Q: The target is a bacterial YbjN domain-containing protein: MIDWRKLCTGAQDVQIDGEAVVVTLGRGRQHRVDVASKGEAVELRAVIARRAMVDEQDNPALAAWYRNRAVSLVGFRVDDRGRLVGESWVPGAGLTADEFLVYLRGIATACDLFEFQLTGKDRE

The starting minibinder is: SNTFERYARVHMRLKWLLDRAKLRGIDVSKDDELFEKAFDVFDNPEATLDDIRDALEELIEQMKKDLPEEMQSQLNVVIKLFNQ

Co-folded model of the target and the binder:
Amino acid sequence: MIDWRKLCTGAQDVQIDGEAVVVTLGRGRQHRVDVASKGEAVELRAVIARRAMVDEQDNPALAAWYRNRAVSLVGFRVDDRGRLVGESWVPGAGLTADEFLVYLRGIATACDLFEFQLTGKDRE
Amino acid sequence: SNTFERYARVHMRLKWLLDRAKLRGIDVSKDDELFEKAFDVFDNPEATLDDIRDALEELIEQMKKDLPEEMQSQLNVVIKLFNQ
Repeated sequence: MIDWRKLCTGAQDVQIDGEAVVVTLGRGRQHRVDVASKGEAVELRAVIARRAMVDEQDNPALAAWYRNRAVSLVGFRVDDRGRLVGESWVPGAGLTADEFLVYLRGIATACDLFEFQLTGKDRE
Repeated sequence: SNTFERYARVHMRLKWLLDRAKLRGIDVSKDDELFEKAFDVFDNPEATLDDIRDALEELIEQMKKDLPEEMQSQLNVVIKLFNQ
């Protein structure tokens, strides 16, 4: 069991909330990242869009697939509940706090950008 | 199929290991080429599950060579999922 909460200590842009972390991105934006210790790894997961919005998109699974070619430290997919999610698998061996924060900030930033692009198109 | 989805998960976890290696300054340029090759096989509608497996095996074998000892246990976790 990896003590991932200890890896968040001292980061002003990261606030622990139970089994999740809220990452502050600036300009009033933030993103919630669910954290789960799974054996010798930590799994990160963030919801980008719920089913209703995903269903309005033209082929969201394919869009996620092509974004995955270029994105770093995070992967996108449509889950079995129809939500668009970003996720990461963070191996625990040798994991430092600085490295874990790169993952947290990375997934939060990537998911927030994707969410913004989806909602920005819909607000037209 | 469930096998296709498992291979897609393996492919992404291998990418995450390559991303981590880059953060640590490790040269994985050959591995990146094989990752892209595997991606192209996934995108090929004529590719079989065997074609995908072969592309992932080639990538894994290169990563065994290129990743440092401290990352080999992490690679082994992905290999276990691959052989599931």

A: All structures and binding outcomes here are computational predictions, and none has been measured.

Q: The first step changes the binder by L23F+R24E+F42L. What do the old residues touch?

A: Leu23 rests on target Leu73 and Val102, Arg24 bonds to target Gly94 and Glu99, and Phe42 lies against target Trp65. The result is a large predicted loss, with no reliable pose. Glu24 may repel target Glu99, though the three effects cannot be separated.

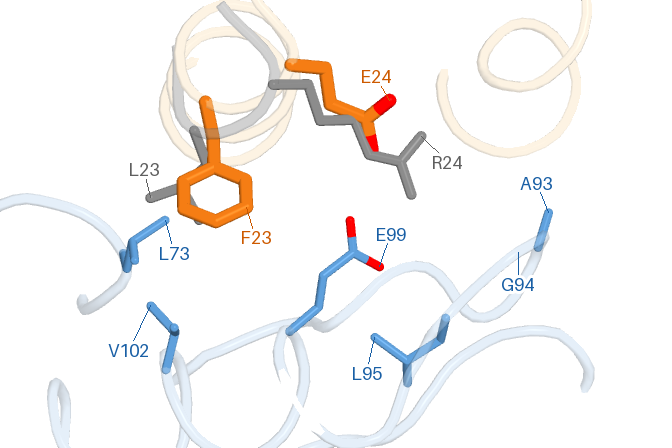
Close-up of L23F+R24E, with old side chains gray, new ones orange and target residues, including Leu73, Glu99 and Val102, blue. Here and below, any dashes link polar atoms that lie close in one sampled model; the text follows the consensus of the predictions, so the two can differ.

Q: What about L17A+L23V+D43M?

A: Leu17 touches target Trp89, Leu23 touches target Leu73 and Val102, and Asp43 bonds to target Trp65 and Arg69. This step is predicted to diminish binding. Ala17 loses its contact, Val23 hardly reaches its partners, and Met43 lies against target Trp65 and Tyr66 without polar bonds. Thinner packing and lost bonds may both contribute.

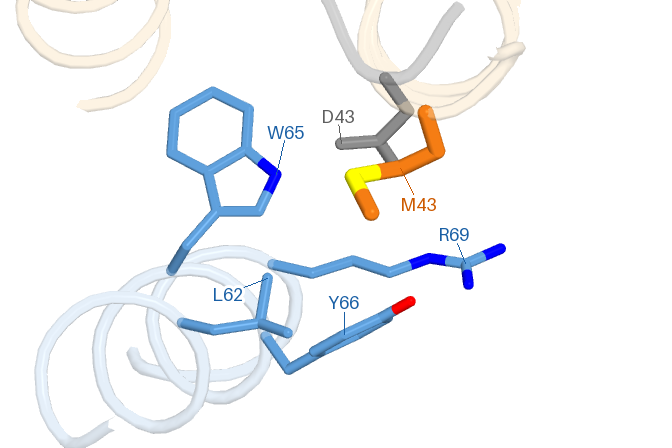
D43M beside target Trp65, Tyr66 and Arg69.

Q: And K15D+R20L+D43H?

A: Lys15 hydrogen-bonds to the target backbone at Val71. Arg20 does so at target Pro91 and Ala93 and pairs with target Glu99. With both replaced alongside Asp43, the design is far less likely to bind, by the model. Its placement is uncertain, but losing two long, positive hydrogen-bond donors is a plausible cause.

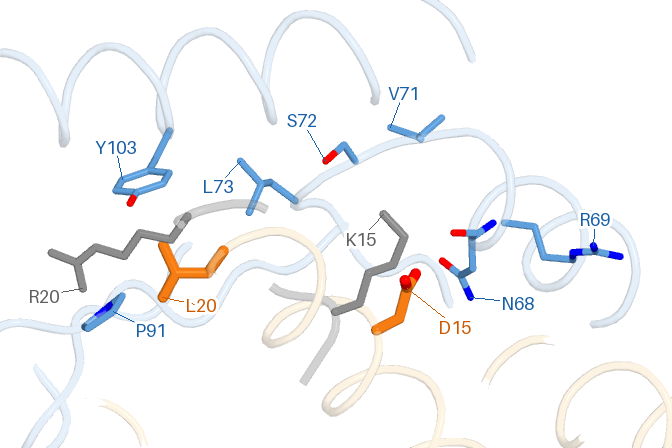
K15D+R20L near target Val71, Leu73 and Pro91.

Q: How does W16F+V77A fare?

A: Trp16 spans target Val74, Glu87, Ser88 and Trp89, and Val77 also meets target Trp89. The pair is predicted to be harmless but is not kept. Phe16 covers much the same patch, while Ala77 loses contact. A smaller aromatic ring apparently suffices.

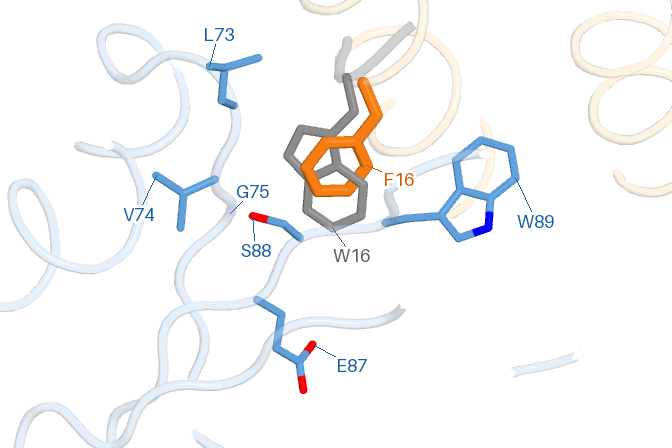
W16F against target Leu73, Val74, Ser88 and Trp89.

Q: What happens with R13Y+L23I+F42I?

A: Arg13 forms a salt bridge with target Glu43 and leans on target Trp89; Leu23 meets target Leu73 and Val102, and Phe42 meets target Trp65. The step is expected to reduce affinity. Tyr13 keeps the packing without the bridge, Ile23 shifts from target Val102 toward target Glu99 and Tyr103, and Ile42 keeps its partner. The lost charge or the different branching at position 23 could be responsible.

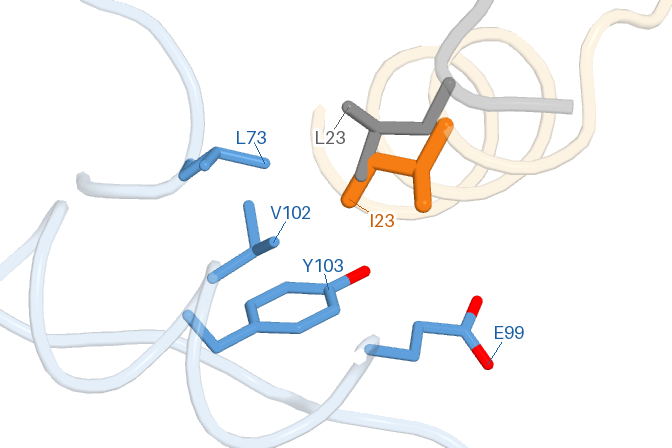
L23I among target Leu73, Glu99, Val102 and Tyr103.

Q: And K15Q+R24N?

A: Lys15 bonds to the target backbone at Val71, and Arg24 to target Gly94 and Glu99. This is predicted to be very harmful, and no dependable complex emerges. Amides can still donate hydrogen bonds, so reach or positive charge probably matters at one or both sites.

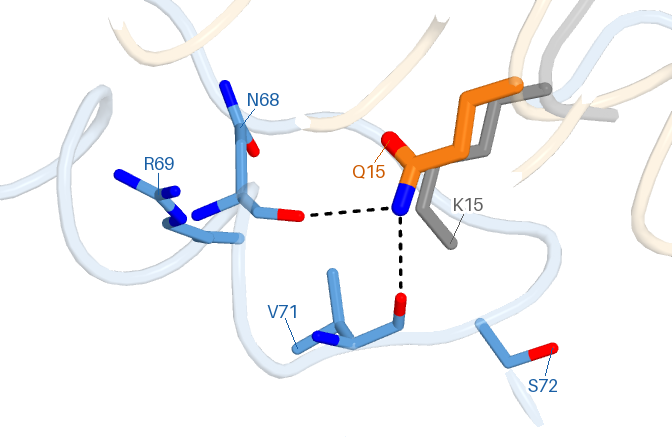
K15Q near target Arg69, Val71 and Ser72.

Q: What does K15E+D40Q do?

A: It replaces Lys15, the donor to target Val71, and Asp40, which pairs with target Arg69. A large predicted loss follows, without a trustworthy pose. Glutamate cannot donate lysine's hydrogen bond, which may explain it, though that substitution is not isolated.

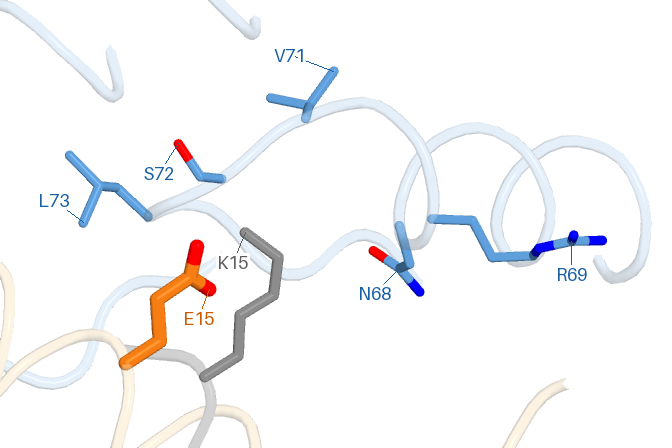
K15E near target Val71, Ser72 and Leu73.

Q: How about E36D+M63Q?

A: Glu36 lies along target Arg69 and forms a salt bridge with it, while Met63 has no lasting target contact. The step is predicted to boost binding, and this design becomes the parent, the base for further substitutions. Asp36 keeps the bridge, Phe39 gains target Tyr66, and Asp43 loses its bridge to target Arg69. The shorter acid may let helix 2 settle better, although Gln63 could act indirectly.

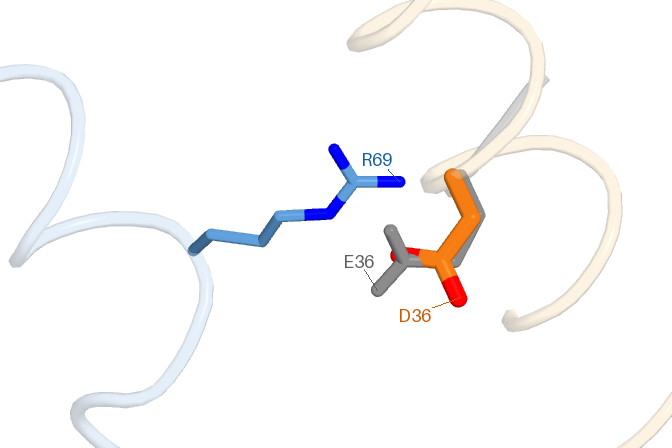
E36D beside target Arg69.

Q: What comes of F39V+D40E?

A: Phe39 covers target Trp65, Tyr66 and Arg69, and Asp40 pairs with that arginine. By the model, this design is less likely to bind than the parent. Val39 reaches only target Arg69, and neither Glu40 nor Asp36 forms a salt bridge. Valine is probably too small to replace the ring.

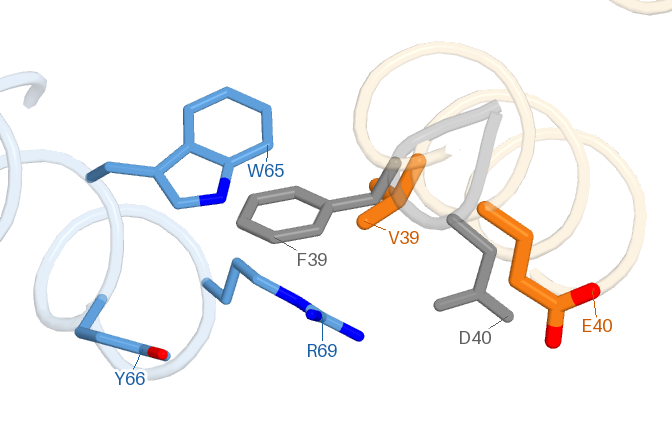
F39V+D40E facing target Trp65, Tyr66 and Arg69.

Q: And D40E+D43R?

A: Asp40 pairs with target Arg69, and Asp43 hydrogen-bonds to target Trp65. The combination is predicted to be harmful. Glu40 keeps the bridge here, but Arg43 lies against target Tyr66 without the hydrogen bond. That loss, or positive charge near target Arg69, may be the cost.

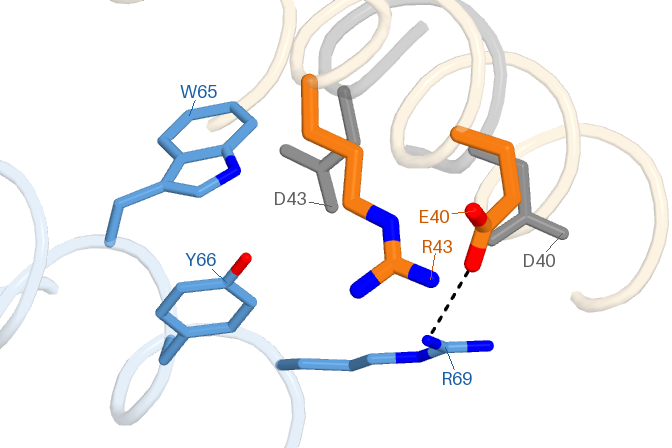
D40E+D43R facing target Trp65, Tyr66 and Arg69.

Q: What about D43S+S73D?

A: Asp43 bonds to target Trp65, and in this parent binder Ser73 bonds to target Glu40. Predicted binding is about unchanged, so the parent stays. Asp73 loses contact, while Ser43 preserves the hydrogen bond, suggesting that position 43 needs no charge.

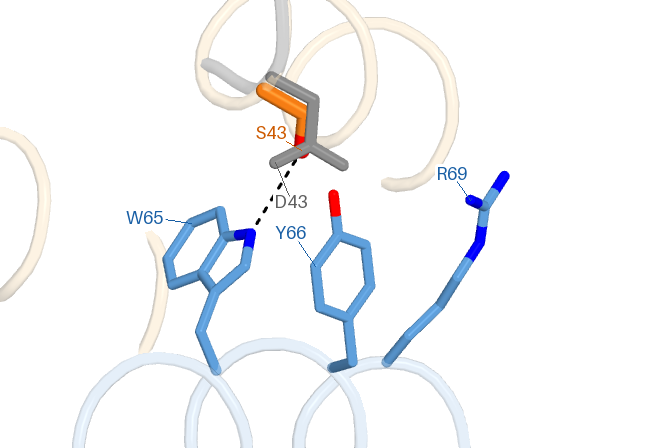
D43S beside target Trp65, Tyr66 and Arg69.

Q: How does D43N+Q74G turn out?

A: Asp43 bonds to target Trp65; binder Gln74 bonds to the backbone of target Glu40 and touches target Trp89 and Pro91. This is a large predicted gain, and both substitutions are carried forward. Asn43 keeps the hydrogen bond and adds target Tyr66, Gly74 only grazes the target, and Trp16 gains a backbone bond to target Val74. Removing the glutamine side chain may allow closer seating, but neither substitution can take sole credit.

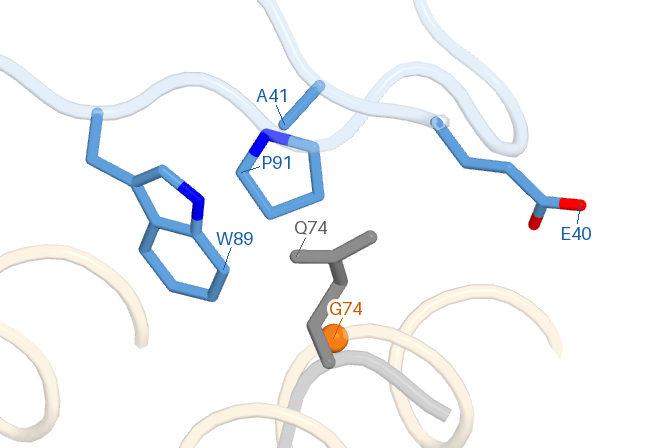
Q74G near target Glu40, Trp89 and Pro91.

Q: And T3V+H11L+E69K?

A: Binder Thr3 and Glu69 make no stable contact, and His11 just brushes target Trp65. The step is expected to enhance affinity and gives the new parent. Leu11 now sits against target Trp65, as do binder Ala8 and Met12, and Leu17 reaches target Pro91. A nonpolar cluster around the tryptophan is a likely reason, though the other two substitutions may contribute.

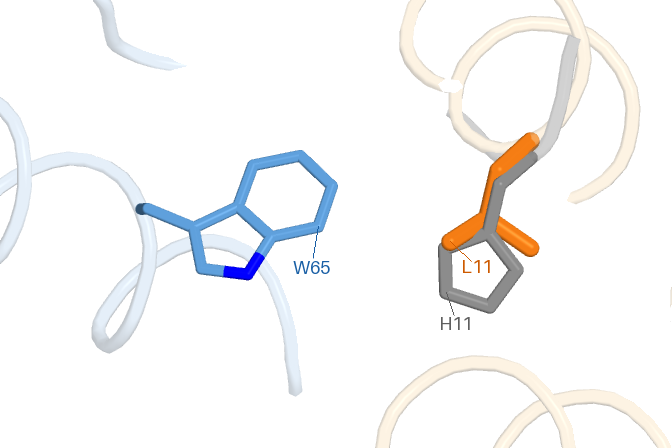
H11L beside target Trp65.

Q: What does A38T+Q62L do?

A: Neither Ala38 nor Gln62 steadily touches the target. The change is predicted to be harmless, and the parent stays. Both new residues also remain off the interface, which probably explains it.

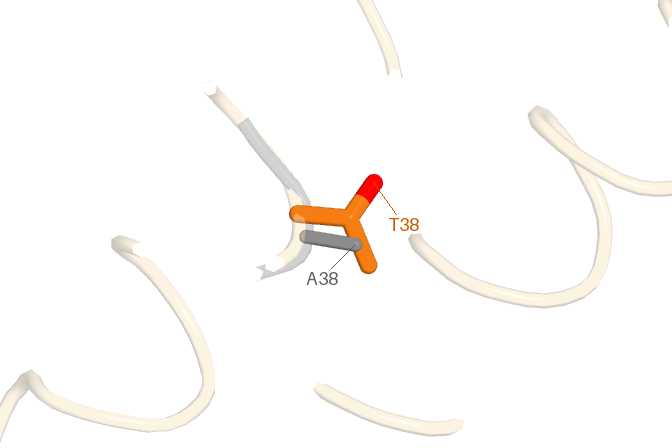
A38T, with no target residue close enough to draw.

Q: What about M12D+R13Q+G74K?

A: Met12 touches target Trp65 and Asn68, Arg13 engages target Glu43 and Trp89, and Gly74 skims target Trp89 and Pro91. The step is predicted to diminish binding sharply, leaving no credible pose. A charge in the nonpolar cluster, a lost salt bridge and added bulk are all possible causes.

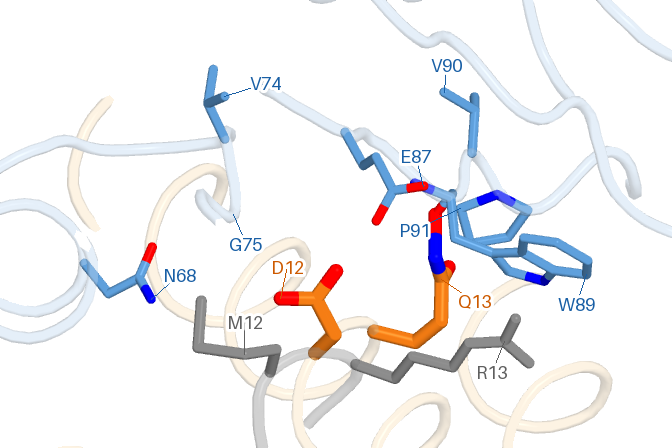
M12D+R13Q near target Asn68, Glu87 and Trp89.

Q: And L11H+R13P+F39L?

A: Leu11 meets target Trp65, Arg13 holds target Glu43 and Trp89, and Phe39 spans target Trp65, Tyr66, Asn68 and Arg69. The predicted loss is large. His11 keeps its partner, Pro13 loses contact, and Leu39 retains only target Trp65 and Arg69. Trp16 also lets go of target Val74. Proline lacks a backbone NH and may distort helix 1, compounding the lost packing.

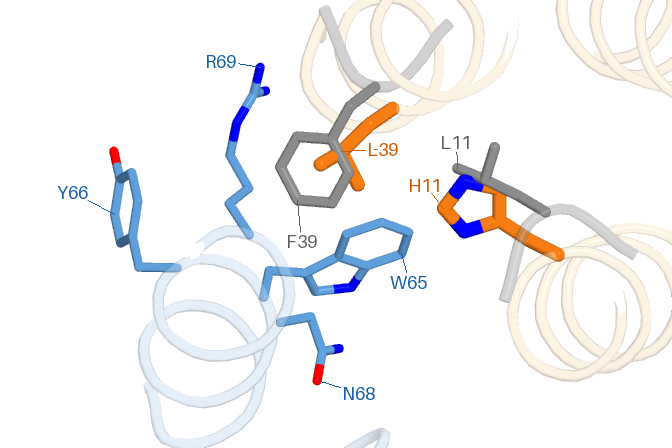
L11H+F39L around target Trp65, Tyr66, Asn68 and Arg69.

Q: How does L17W+D40W+V77L fare?

A: Leu17 touches target Trp89 and Pro91, Asp40 pairs with target Arg69, and Val77 meets target Trp89. The design is about as likely to bind, by the model, and is not kept. Trp17 rests on target Pro91, Trp40 on target Tyr66 and Arg69, and Leu77 on target Glu40 and Trp89. Arg20 trades its bonds with target Ala93 and Glu99 for one with target Tyr103. New packing may offset lost polar contacts.

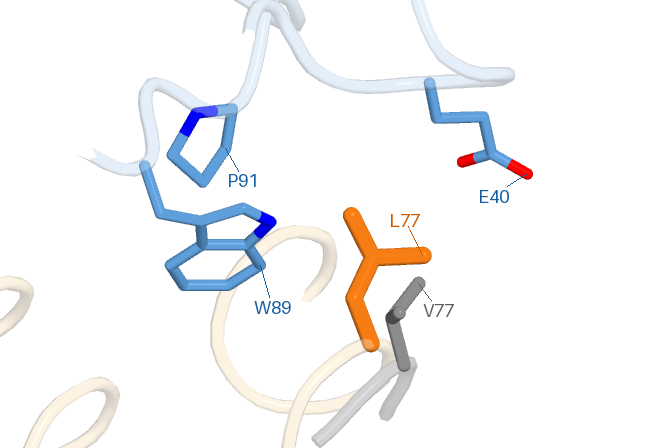
V77L near target Glu40, Trp89 and Pro91.

Q: And D19E+E70R?

A: Asp19 lies against target Ser72 and Leu73, bonding to the latter's backbone, while Glu70 scarcely reaches target Ala93. Expected affinity is about the same, so the parent stays. Both new residues repeat those contacts, suggesting that either acid fits position 19.

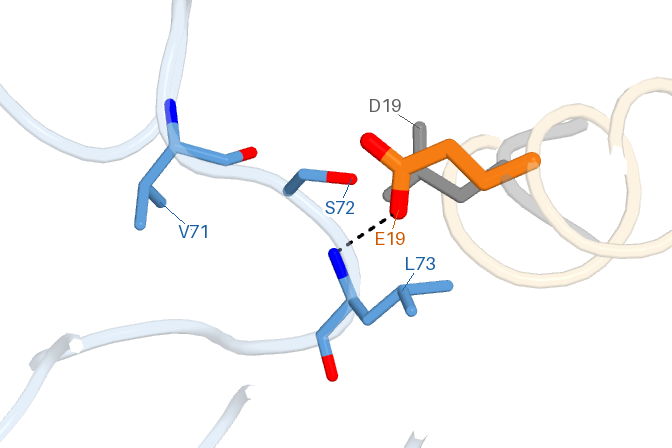
D19E beside target Val71, Ser72 and Leu73.

Q: Which design comes out best overall?

A: The one carrying H11L+E36D+D43N+Q74G at the interface and T3V+M63Q+E69K away from it. By the model, it is far more likely to bind than the start: SNVFERYARVLMRLKWLLDRAKLRGIDVSKDDELFDKAFDVFNNPEATLDDIRDALEELIEQQKKDLPKEMQSGLNVVIKLFNQ

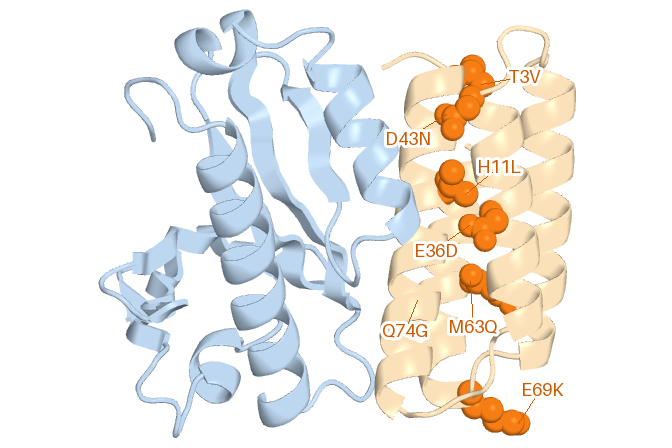
The whole final complex, with the target pale blue, the binder pale orange and side chains that differ from the start as orange spheres.

Q: What does this target want from a binder?

A: On helix 1, the predictions favor long positive side chains: Arg13 for target Glu43, Lys15 for the backbone of target Val71, and Arg20 and Arg24 for target Glu99 and the nearby backbone. Between them belong an aromatic at 16, an acid at 19, and leucine at 23 against target Leu73 and Val102. Nonpolar Leu17, Val77 and Val78 cover target Trp89.

Around target Trp65, they favor nonpolar Leu11, Met12, Phe39 and Phe42, with a small hydrogen-bond acceptor such as asparagine at 43. Asp36 suits target Arg69, while the salt bridge from position 40 appears replaceable. Glycine at binder position 74 belongs to a strongly favored pair.

They argue against removing or reversing those positive charges, putting an acid at 12 or proline at 13, shrinking Phe39, reshaping Leu23, or giving up the hydrogen bond at 43. Because the substitutions come in groups, each single-position preference remains an inference.